Q: The target is an SPP1 gp7 family phage head morphogenesis protein from Ligilactobacillus ruminis, possibly just one domain of it: MPTLPAHPNCRCALSAYWKDEKSNVEVARLKRKKNTEKRVTINKEKQRKLIAEFRKNGGKVWQDAEAEAYLKKKGANAIVLSEDLIALKNKPTISEVLEELYHVKQFRDGKIDLTNVSRYKAEIEAQNYLLSVKNLYNIPKEEILETKANLQYWKERLKNEKNRNY

The starting binder is a nanobody: QVQLQESGGGVVGPGGSLRLACAFSGRTSSLKIMAWFRQTPGEERDFVAAIKTGDGSTSYGDFVEGRFTITRDNAKNTVNLQMNFLKPEDTADYYCAAGLGTGWRYALDYWGQGTQVTVSS

Predicted complex (target, then binder):
């Protein structure tokens, strides 16, 4: 696993990735615990099966205690670090694994750039993917509810961004 | 650790030019992307420009419209943003950033303090 340097207390980092903390519905969604009331994690055998193709193609999963600290600092449940590296919690949900694998595919397909519009569209696409495979992977109802809430959130972010003056 | 320091901000008239510089120090060899963002108060941060350390490829936010150029100077360990034909709408705090991965989902791991660009009418 690559060694990740410590990030100084930069106010820009707080706004760069997790600006979500300031959305109009952010507090209600963060405090709504219905779809996170009981976090259902997947065992290591199921994780291995899900990520087998990624690893066969040279992908690496960063998943130790340092990865969890990194994710917590970034305010994220999982992160794609490169086309060949993802960070996951030690005990992820099935949606967390599937979503990051989908984001790897988006990255490899050249769908990802650093603009807000591209980011919001990519997030919407990932949530729709999770909904499309919910029965295939027996995704728990609580995660499906969270995915639907996230889908609505990103759609609102996209709408607001398209209405901005530059 | 990697530390970033912006410089070159200031006040300029419409149509003018500025060159921003971002100096990198520390362990920079693992960085995959170096970028500029900007932010005005009350708005979401906007992507300005990025350069990949591997192949030198660049990308720009749509609002740039060919007016800005990102370059990397390995000898000086800097990344520069040449800003031409500046408009009042370009007034913002400009931040350099760098990360271990590429793409929008990667948290850019390192951020500078920002440098103000003001384009006065």
């Amino acid at each position: 696993m690559p060694t990740l340097p410590a990030h100084p207390n930069c106010r820009c980092a707080l706004s760069a990735y997790w600006k979500d903390e300031k959305s109009n519905v952010e507090v209600a969604r963060l405090k709504r615990k219905k779809n996170t009331e009981k976090r259902v994690t997947i065992n290591k055998e199921k994780q291995r099966k899900l990520i087998a193709e990624f690893r066969k193609n040279g992908g690496k999963v960063w998943q130790d205690a340092e990865a969890e600290a990194y994710l917590k600092k970034k305010g994220a449940n999982a992160i794609v670090l490169s086309e060949d590296l993802i960070a996951l919690k030690n005990k992820p949900t099935i949606s967390e694994v599937l979503e990051e694998l989908y984001h790897v595919k988006q990255f490899r397909d050249g769908k990802i750039d650093l603009t807000n519009v591209s980011r919001y569209k990519a997030e919407i696409e990932a949530q729709n993917y999770l909904l499309s495979v919910k029965n295939l992977y027996n995704i728990p109802k609580e995660e499906i509810l969270e995915t639907k809430a996230n889908l609505q959130y990103w759609k609102e972010r996209l709408k607001n961004e398209k209405n901005r003056n530059y | 650790q990697v530390q970033l320091q912006e410089s070159g901000g200031g006040v300029v008239g419409p149509g003018g030019s500025l060159r921003l510089a971002c100096a990198f120090s520390g362990r920079t060899s693992s960085l995959k992307i170096m970028a500029w963002f900007r932010q005005t108060p009350g708005e979401e941060r906007d992507f300005v420009a990025a350069i990949k350390t591997g192949d030198g490829s660049t990308s720009y936010g749509d609002f740039v419209e060919g007016r800005f150029t990102i370059t990397r100077d390995n000898a000086k360990n800097t990344v520069n943003l040449q800003m031409n034909f500046l408009k009042p709408e370009d007034t913002a705090d400009y931040y350099c950033a760098a990360g271990l991965g590429t793409g929008w989902r990667y948290a850019l791991d390192y951020w500078g303090q920002g440098t103000q660009v003001t384009v006065s009418s």

Where do they meet?

A: All structures and binding outcomes here are computed, not measured. Numbering runs sequentially along each chain. In the binder's framework, Glu43, Glu44 and Asp46 form salt bridges to target arginines, while Phe37 and Phe47 rest against target Leu114. In its CDR3 loop, Trp104 lies against target His103, Arg119, Ala122 and Glu123, Arg105 pairs with target glutamates, and Asp109 engages target Tyr70 and Lys74. This design is our first baseline, which a mutant replaces only by outperforming it.

Q: How does Leu100→Trp affect the binder's recognition of the target?

A: Predicted recognition looks essentially the same, so the baseline stays. This CDR3 leucine only grazes target Leu81, whereas the larger tryptophan reaches target Arg11. The binder shifts, however, and its Asp109 loses its polar bonds to target Tyr70 and Lys74. Gains and losses may cancel.

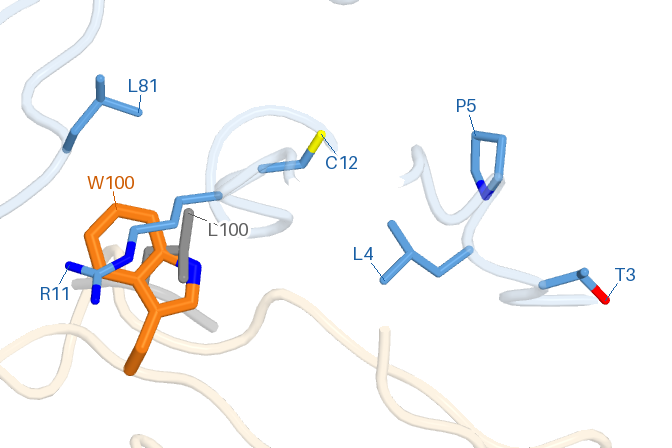
Leu100→Trp near target Arg11 and Leu81, with the old side chain gray, the new one orange and target residues blue. Throughout, dashed lines are the polar contacts of just the one model drawn; the text follows the consensus of the predictions, so the two can differ.

Q: What does Leu100→Val/Tyr106→His do to affinity?

A: It leaves predicted affinity about where it is, and neither CDR3 mutation is kept. Valine finds no lasting contact. Histidine hydrogen-bonds to the backbone of target Val80, where tyrosine only brushes target Ile79, but binder Trp104 slips off target His103, perhaps offsetting that bond.

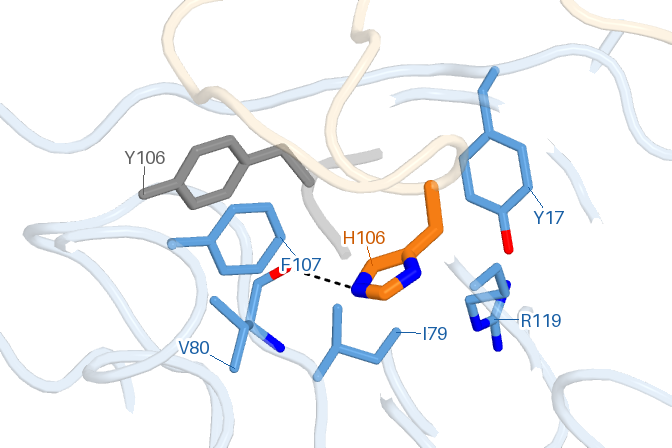
Tyr106→His near target Ile79 and Val80, with the old binder overlaid on the new pose.

Q: Would the binder bind better or worse after Thr102→Met/Trp104→Gln?

A: Neither, it is predicted to be similar, and the baseline stands. Methionine loosens the contact threonine makes with target Phe107, and glutamine only skims target Arg119 and Ala122, where tryptophan fits closely. The contacts don't explain why thinning this part of CDR3 costs so little.

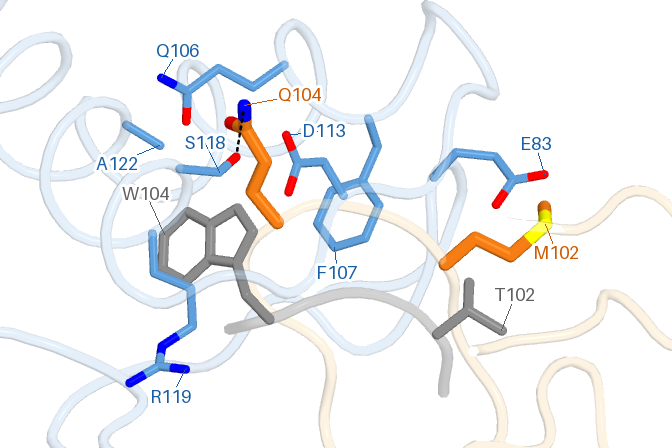
Thr102→Met/Trp104→Gln with target Phe107, Arg119 and Ala122.

Q: Would Tyr106→Ile/Leu108→Ser be a step backward?

A: Yes, predicted binding worsens, and the pair is dropped. The original CDR3 residues make only glancing contact, Tyr106 with target Ile79 and Leu108 with target Lys74. The mutant cannot be placed reliably on the target, so its contacts offer no explanation.

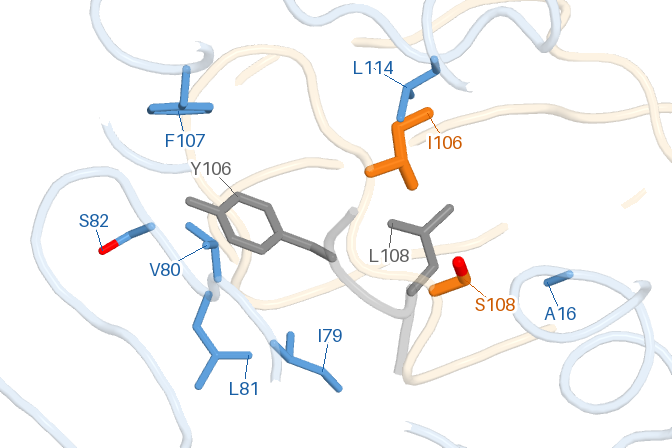
Tyr106→Ile/Leu108→Ser overlaid on the baseline pose, near target Ile79, Val80 and Leu81.

Q: What's the verdict on Ala35→Val/Tyr110→Glu?

A: Unfavourable, with weaker predicted binding, so the baseline holds. Ala35 in CDR1 just reaches target Leu114, and Tyr110 in CDR3 has no consistent target partner. The mutant's placement is uncertain. Extra bulk or charge might disturb the binder's own shape, but that is conjecture.

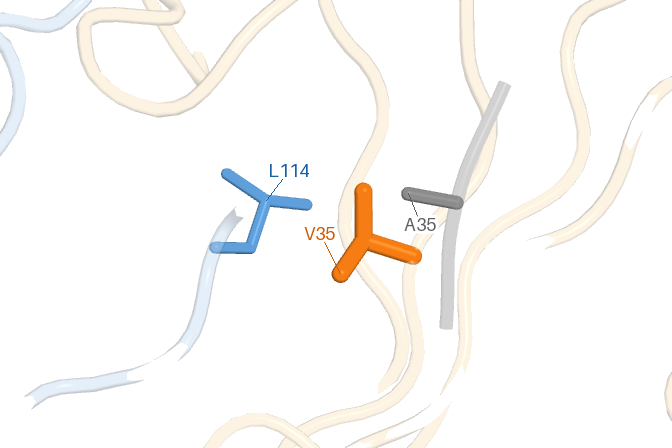
Ala35→Val beside target Leu114.

Q: Does binding survive Gly101→Lys/Tyr106→Arg intact?

A: No, it is predicted to weaken greatly, and the mutant is discarded. Long, positive side chains replace CDR3 residues that lightly touch target Leu81 and Ile79. Those hydrophobic neighbours may suit them poorly, though there is no dependable pose to confirm it.

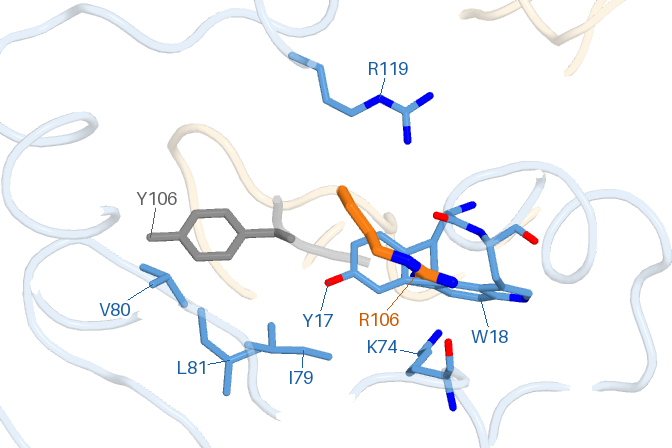
Tyr106→Arg overlaid on the baseline pose, near target Lys74, Ile79 and Arg119.

Q: What effect does Gly103→Asn have on recognition?

A: Modelled recognition hardly changes, so glycine stays in this CDR3 position. It has only faint contact with target Phe107 and Leu114. Asparagine settles against target Val80, Leu81 and Phe107 and hydrogen-bonds to the Val80 backbone, while binder Trp104 leaves target His103. Added contacts evidently need not make a better design.

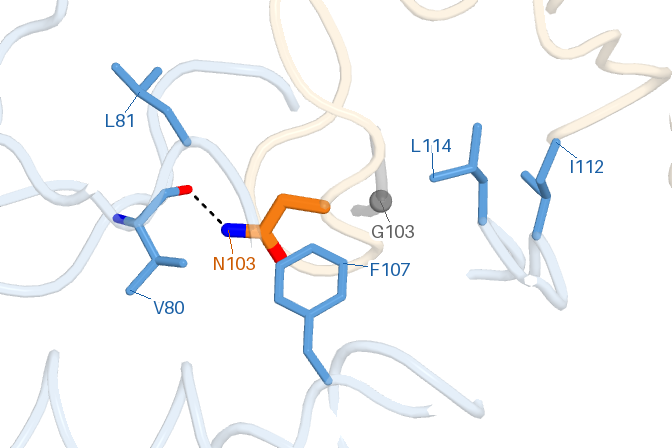
Gly103→Asn among target Val80, Leu81 and Phe107.

Q: What happens to affinity with Tyr106→Val/Ala107→Met?

A: Computed affinity stays much the same, and so the baseline is retained. In a shifted pose, valine meets target Leu114, and methionine reaches target Tyr17 and Leu81, where alanine has no regular partner. Binder Trp104 meanwhile loses target His103, Arg119 and Glu123, possibly trading one patch of packing for another.

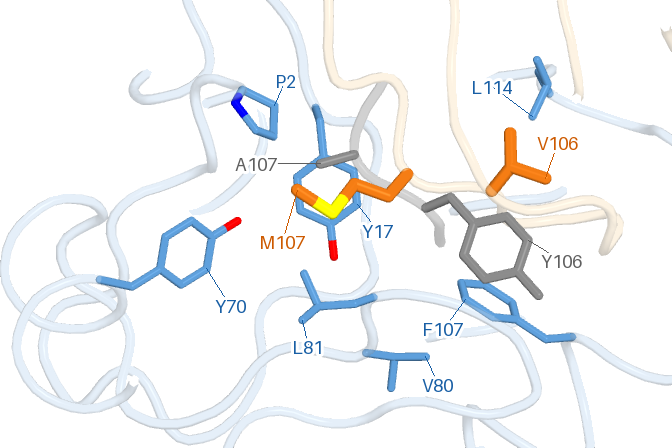
Tyr106→Val/Ala107→Met near target Tyr17, Leu81 and Leu114, with the old binder overlaid on the new pose.

Q: Is binding better or worse with Tyr106→Ala alone?

A: Neither, it is expected to be similar, and the mutation is not kept. Alanine sits against target Leu81, binder Trp104 sheds the same contacts again, and binder Asp46 gains a hydrogen bond to target Tyr166. The tyrosine ring at 106 appears dispensable in this baseline.

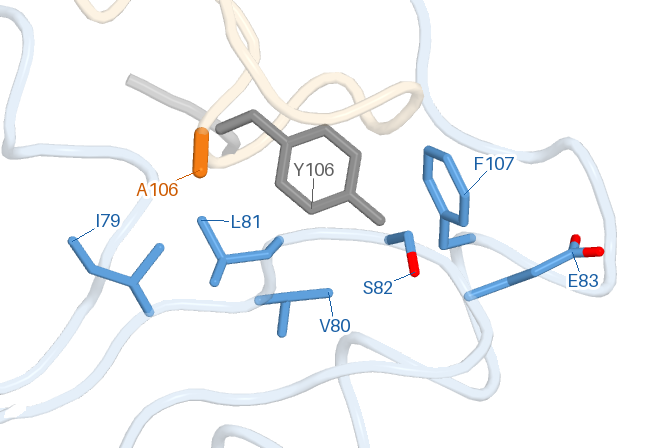
Tyr106→Ala near target Ile79 and Leu81.

Q: Would Gly101→Asp/Tyr106→Leu set the binder back?

A: Yes, predicted binding worsens sharply, so the baseline remains. No trustworthy pose shows what replaces the light contacts with target Leu81 and Ile79. Either charge at binder position 101 now accompanies a large loss, suggesting a poor match to target Leu81, but both mutants also alter position 106.

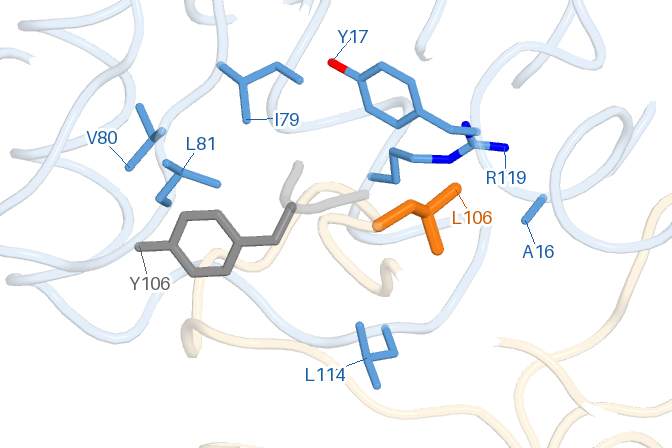
Tyr106→Leu overlaid on the baseline pose, near target Ile79, Val80 and Leu81.

Q: What's the verdict on Tyr106→Leu/Ala107→Val?

A: Unfavourable: modelled binding is weaker, and neither mutation goes forward. The original residues have little contact with the target, and the mutant has no clear placement. Branched valine might restrict the loop, but its effect cannot be separated from leucine's.

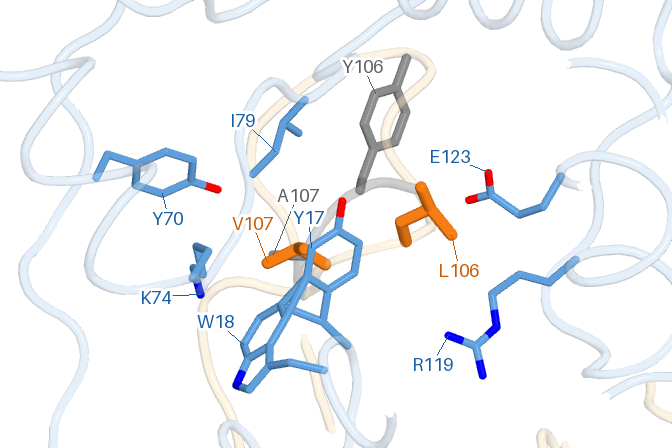
Tyr106→Leu/Ala107→Val overlaid on the baseline pose, near target Tyr70, Lys74 and Ile79.

Q: Does binding hold up after Tyr106→Phe/Tyr110→Arg?

A: No, it is predicted to be far weaker, and the baseline stays. Binder position 106, at the edge of target Ile79, loses only a hydroxyl, while 110 gains a positive charge. Both mutants replacing Tyr110 do badly, so it may support the loop, although neither isolates it or yields a reliable pose.

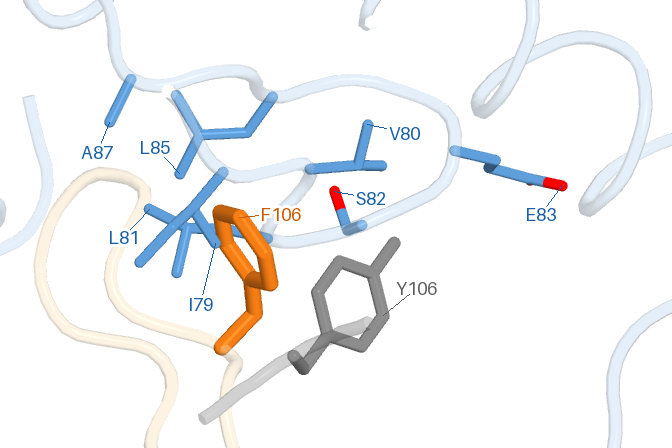
Tyr106→Phe overlaid on the baseline pose, near target Ile79, Val80 and Leu81.

Q: How does Gly101→Trp affect recognition?

A: Predicted recognition improves greatly, and this becomes the baseline. Glycine scarcely reaches target Leu81, but tryptophan lies against Leu81 and Leu85 and hydrogen-bonds to target Tyr70. Its broad ring probably covers hydrophobic surface that glycine leaves unused. As the binder shifts, its Gly103 forms a backbone-to-backbone hydrogen bond with target Leu81, and its Phe37 leaves target Leu114.

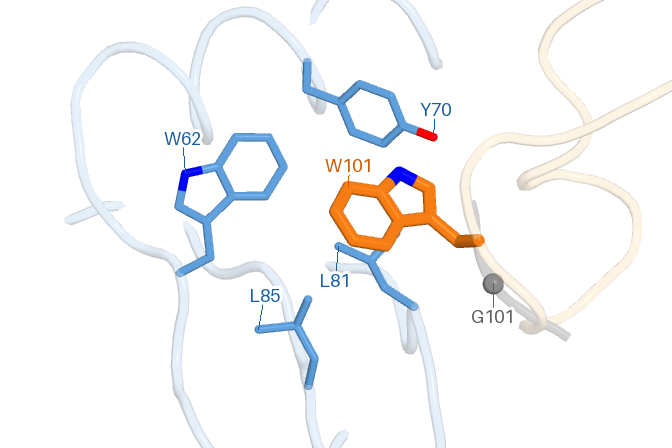
Gly101→Trp with target Trp62, Tyr70, Leu81 and Leu85.

Q: What does Tyr106→Asp/Leu108→Ile do to affinity?

A: It raises predicted affinity, and both mutations join Trp101 in the baseline. The pose moves, but both positions keep the backbone hydrogen bonds to target Lys74 present in the Trp101 design. Aspartate adds contact with target Leu14 and a salt bridge to target Arg119. That charge pairing is a plausible cause, though isoleucine may contribute.

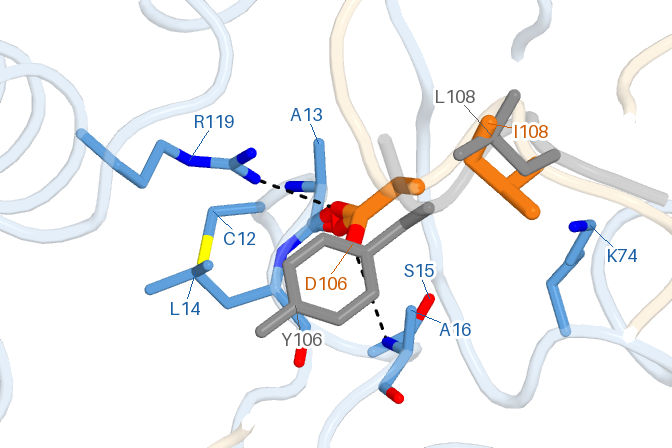
Tyr106→Asp/Leu108→Ile with target Leu14, Lys74 and Arg119.

Q: Would it bind better or worse after Arg105→Lys/Ile108→Leu?

A: Better, by prediction, making this the baseline. Lysine preserves the hydrogen bond that arginine now makes to target Asn116, while the restored leucine loses the backbone bond to target Lys74. Elsewhere, binder Trp101 exchanges its hydrogen bond to target Tyr70 for packing against Tyr70 and Trp62. Binder Trp104 gains target Val80, and binder Thr102 loses a backbone bond to target Leu81. The benefit may be indirect, through better seating of the rings.

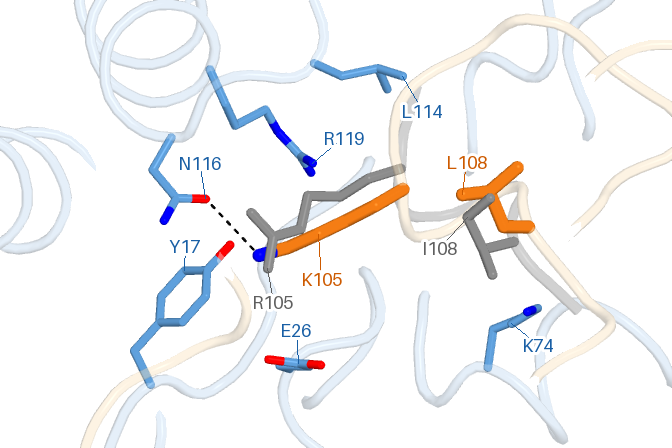
Arg105→Lys/Ile108→Leu near target Lys74 and Asn116.

Q: Would Trp104→Phe be a step backward?

A: Yes, computed binding worsens, so tryptophan stays. Phenylalanine touches the same target residues: Val80, His103, Phe107, Ile112, Arg119 and Ala122. Its smaller ring may fill that space less fully, and binder Trp101 also loses contact with target Trp62.

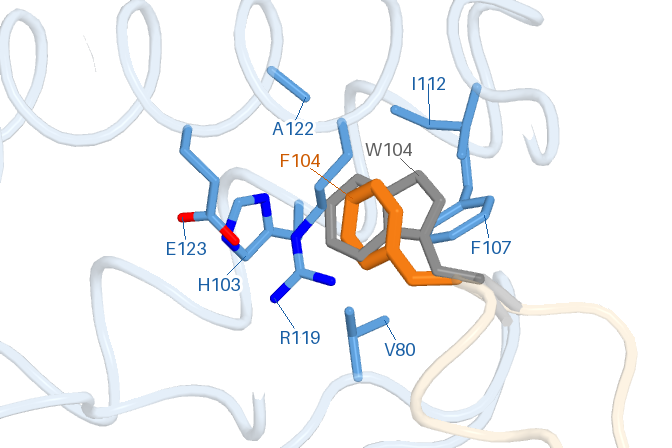
Trp104→Phe among target Val80, His103, Phe107, Ile112, Arg119 and Ala122.

Q: What's the verdict on Asp106→Trp?

A: Strongly unfavourable, with much weaker predicted binding, so aspartate stays. The salt bridge to target Arg119 and the backbone bond to target Lys74 disappear. The pose shifts, and binder Trp101 and Asp109 lose their packing with target Trp62 and Tyr70, respectively. Lost charge and added bulk could both be responsible.

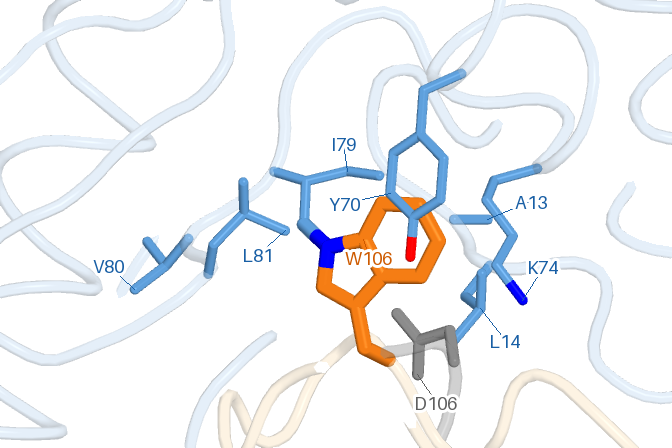
Asp106→Trp near target Leu14, Tyr70 and Lys74.

Q: Which design comes out best overall?

A: The one carrying Gly101→Trp/Arg105→Lys/Tyr106→Asp, which has a confidently modelled interface and is predicted to bind far better than the start: QVQLQESGGGVVGPGGSLRLACAFSGRTSSLKIMAWFRQTPGEERDFVAAIKTGDGSTSYGDFVEGRFTITRDNAKNTVNLQMNFLKPEDTADYYCAAGLWTGWKDALDYWGQGTQVTVSS

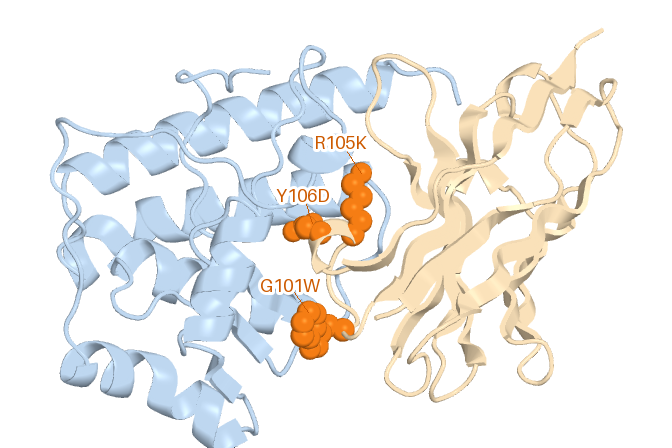
The final complex, with the target pale blue, the binder pale orange and side chains that differ from the start as orange spheres.

Q: What does this target want from a binder?

A: The predictions favour large aromatics at binder positions 101 and 104. Trp101 covers target Trp62, Tyr70, Leu81 and Leu85, while Trp104 sits by target Val80, His103 and Phe107, where phenylalanine is a poorer substitute. They also favour a small acidic residue at 106, facing target Arg119, and Lys105 together with Leu108.

Around these, binder Gly103 bonds to the target backbone at Leu81, and binder Asp109 holds target Tyr70 and Lys74. The framework supplies acidic partners for target Arg157 and Arg164, and its Phe47 rests on target Leu114, though no mutant tests these framework contacts.

The predictions argue against tryptophan in place of Asp106. Less certainly, since the evidence comes from paired mutations, they disfavour a charge at 101 or 110. Tolerance also seems to depend on context: mutants replacing Trp104 or Tyr106 can be neutral in the starting design, yet both positions prove sensitive in the final one.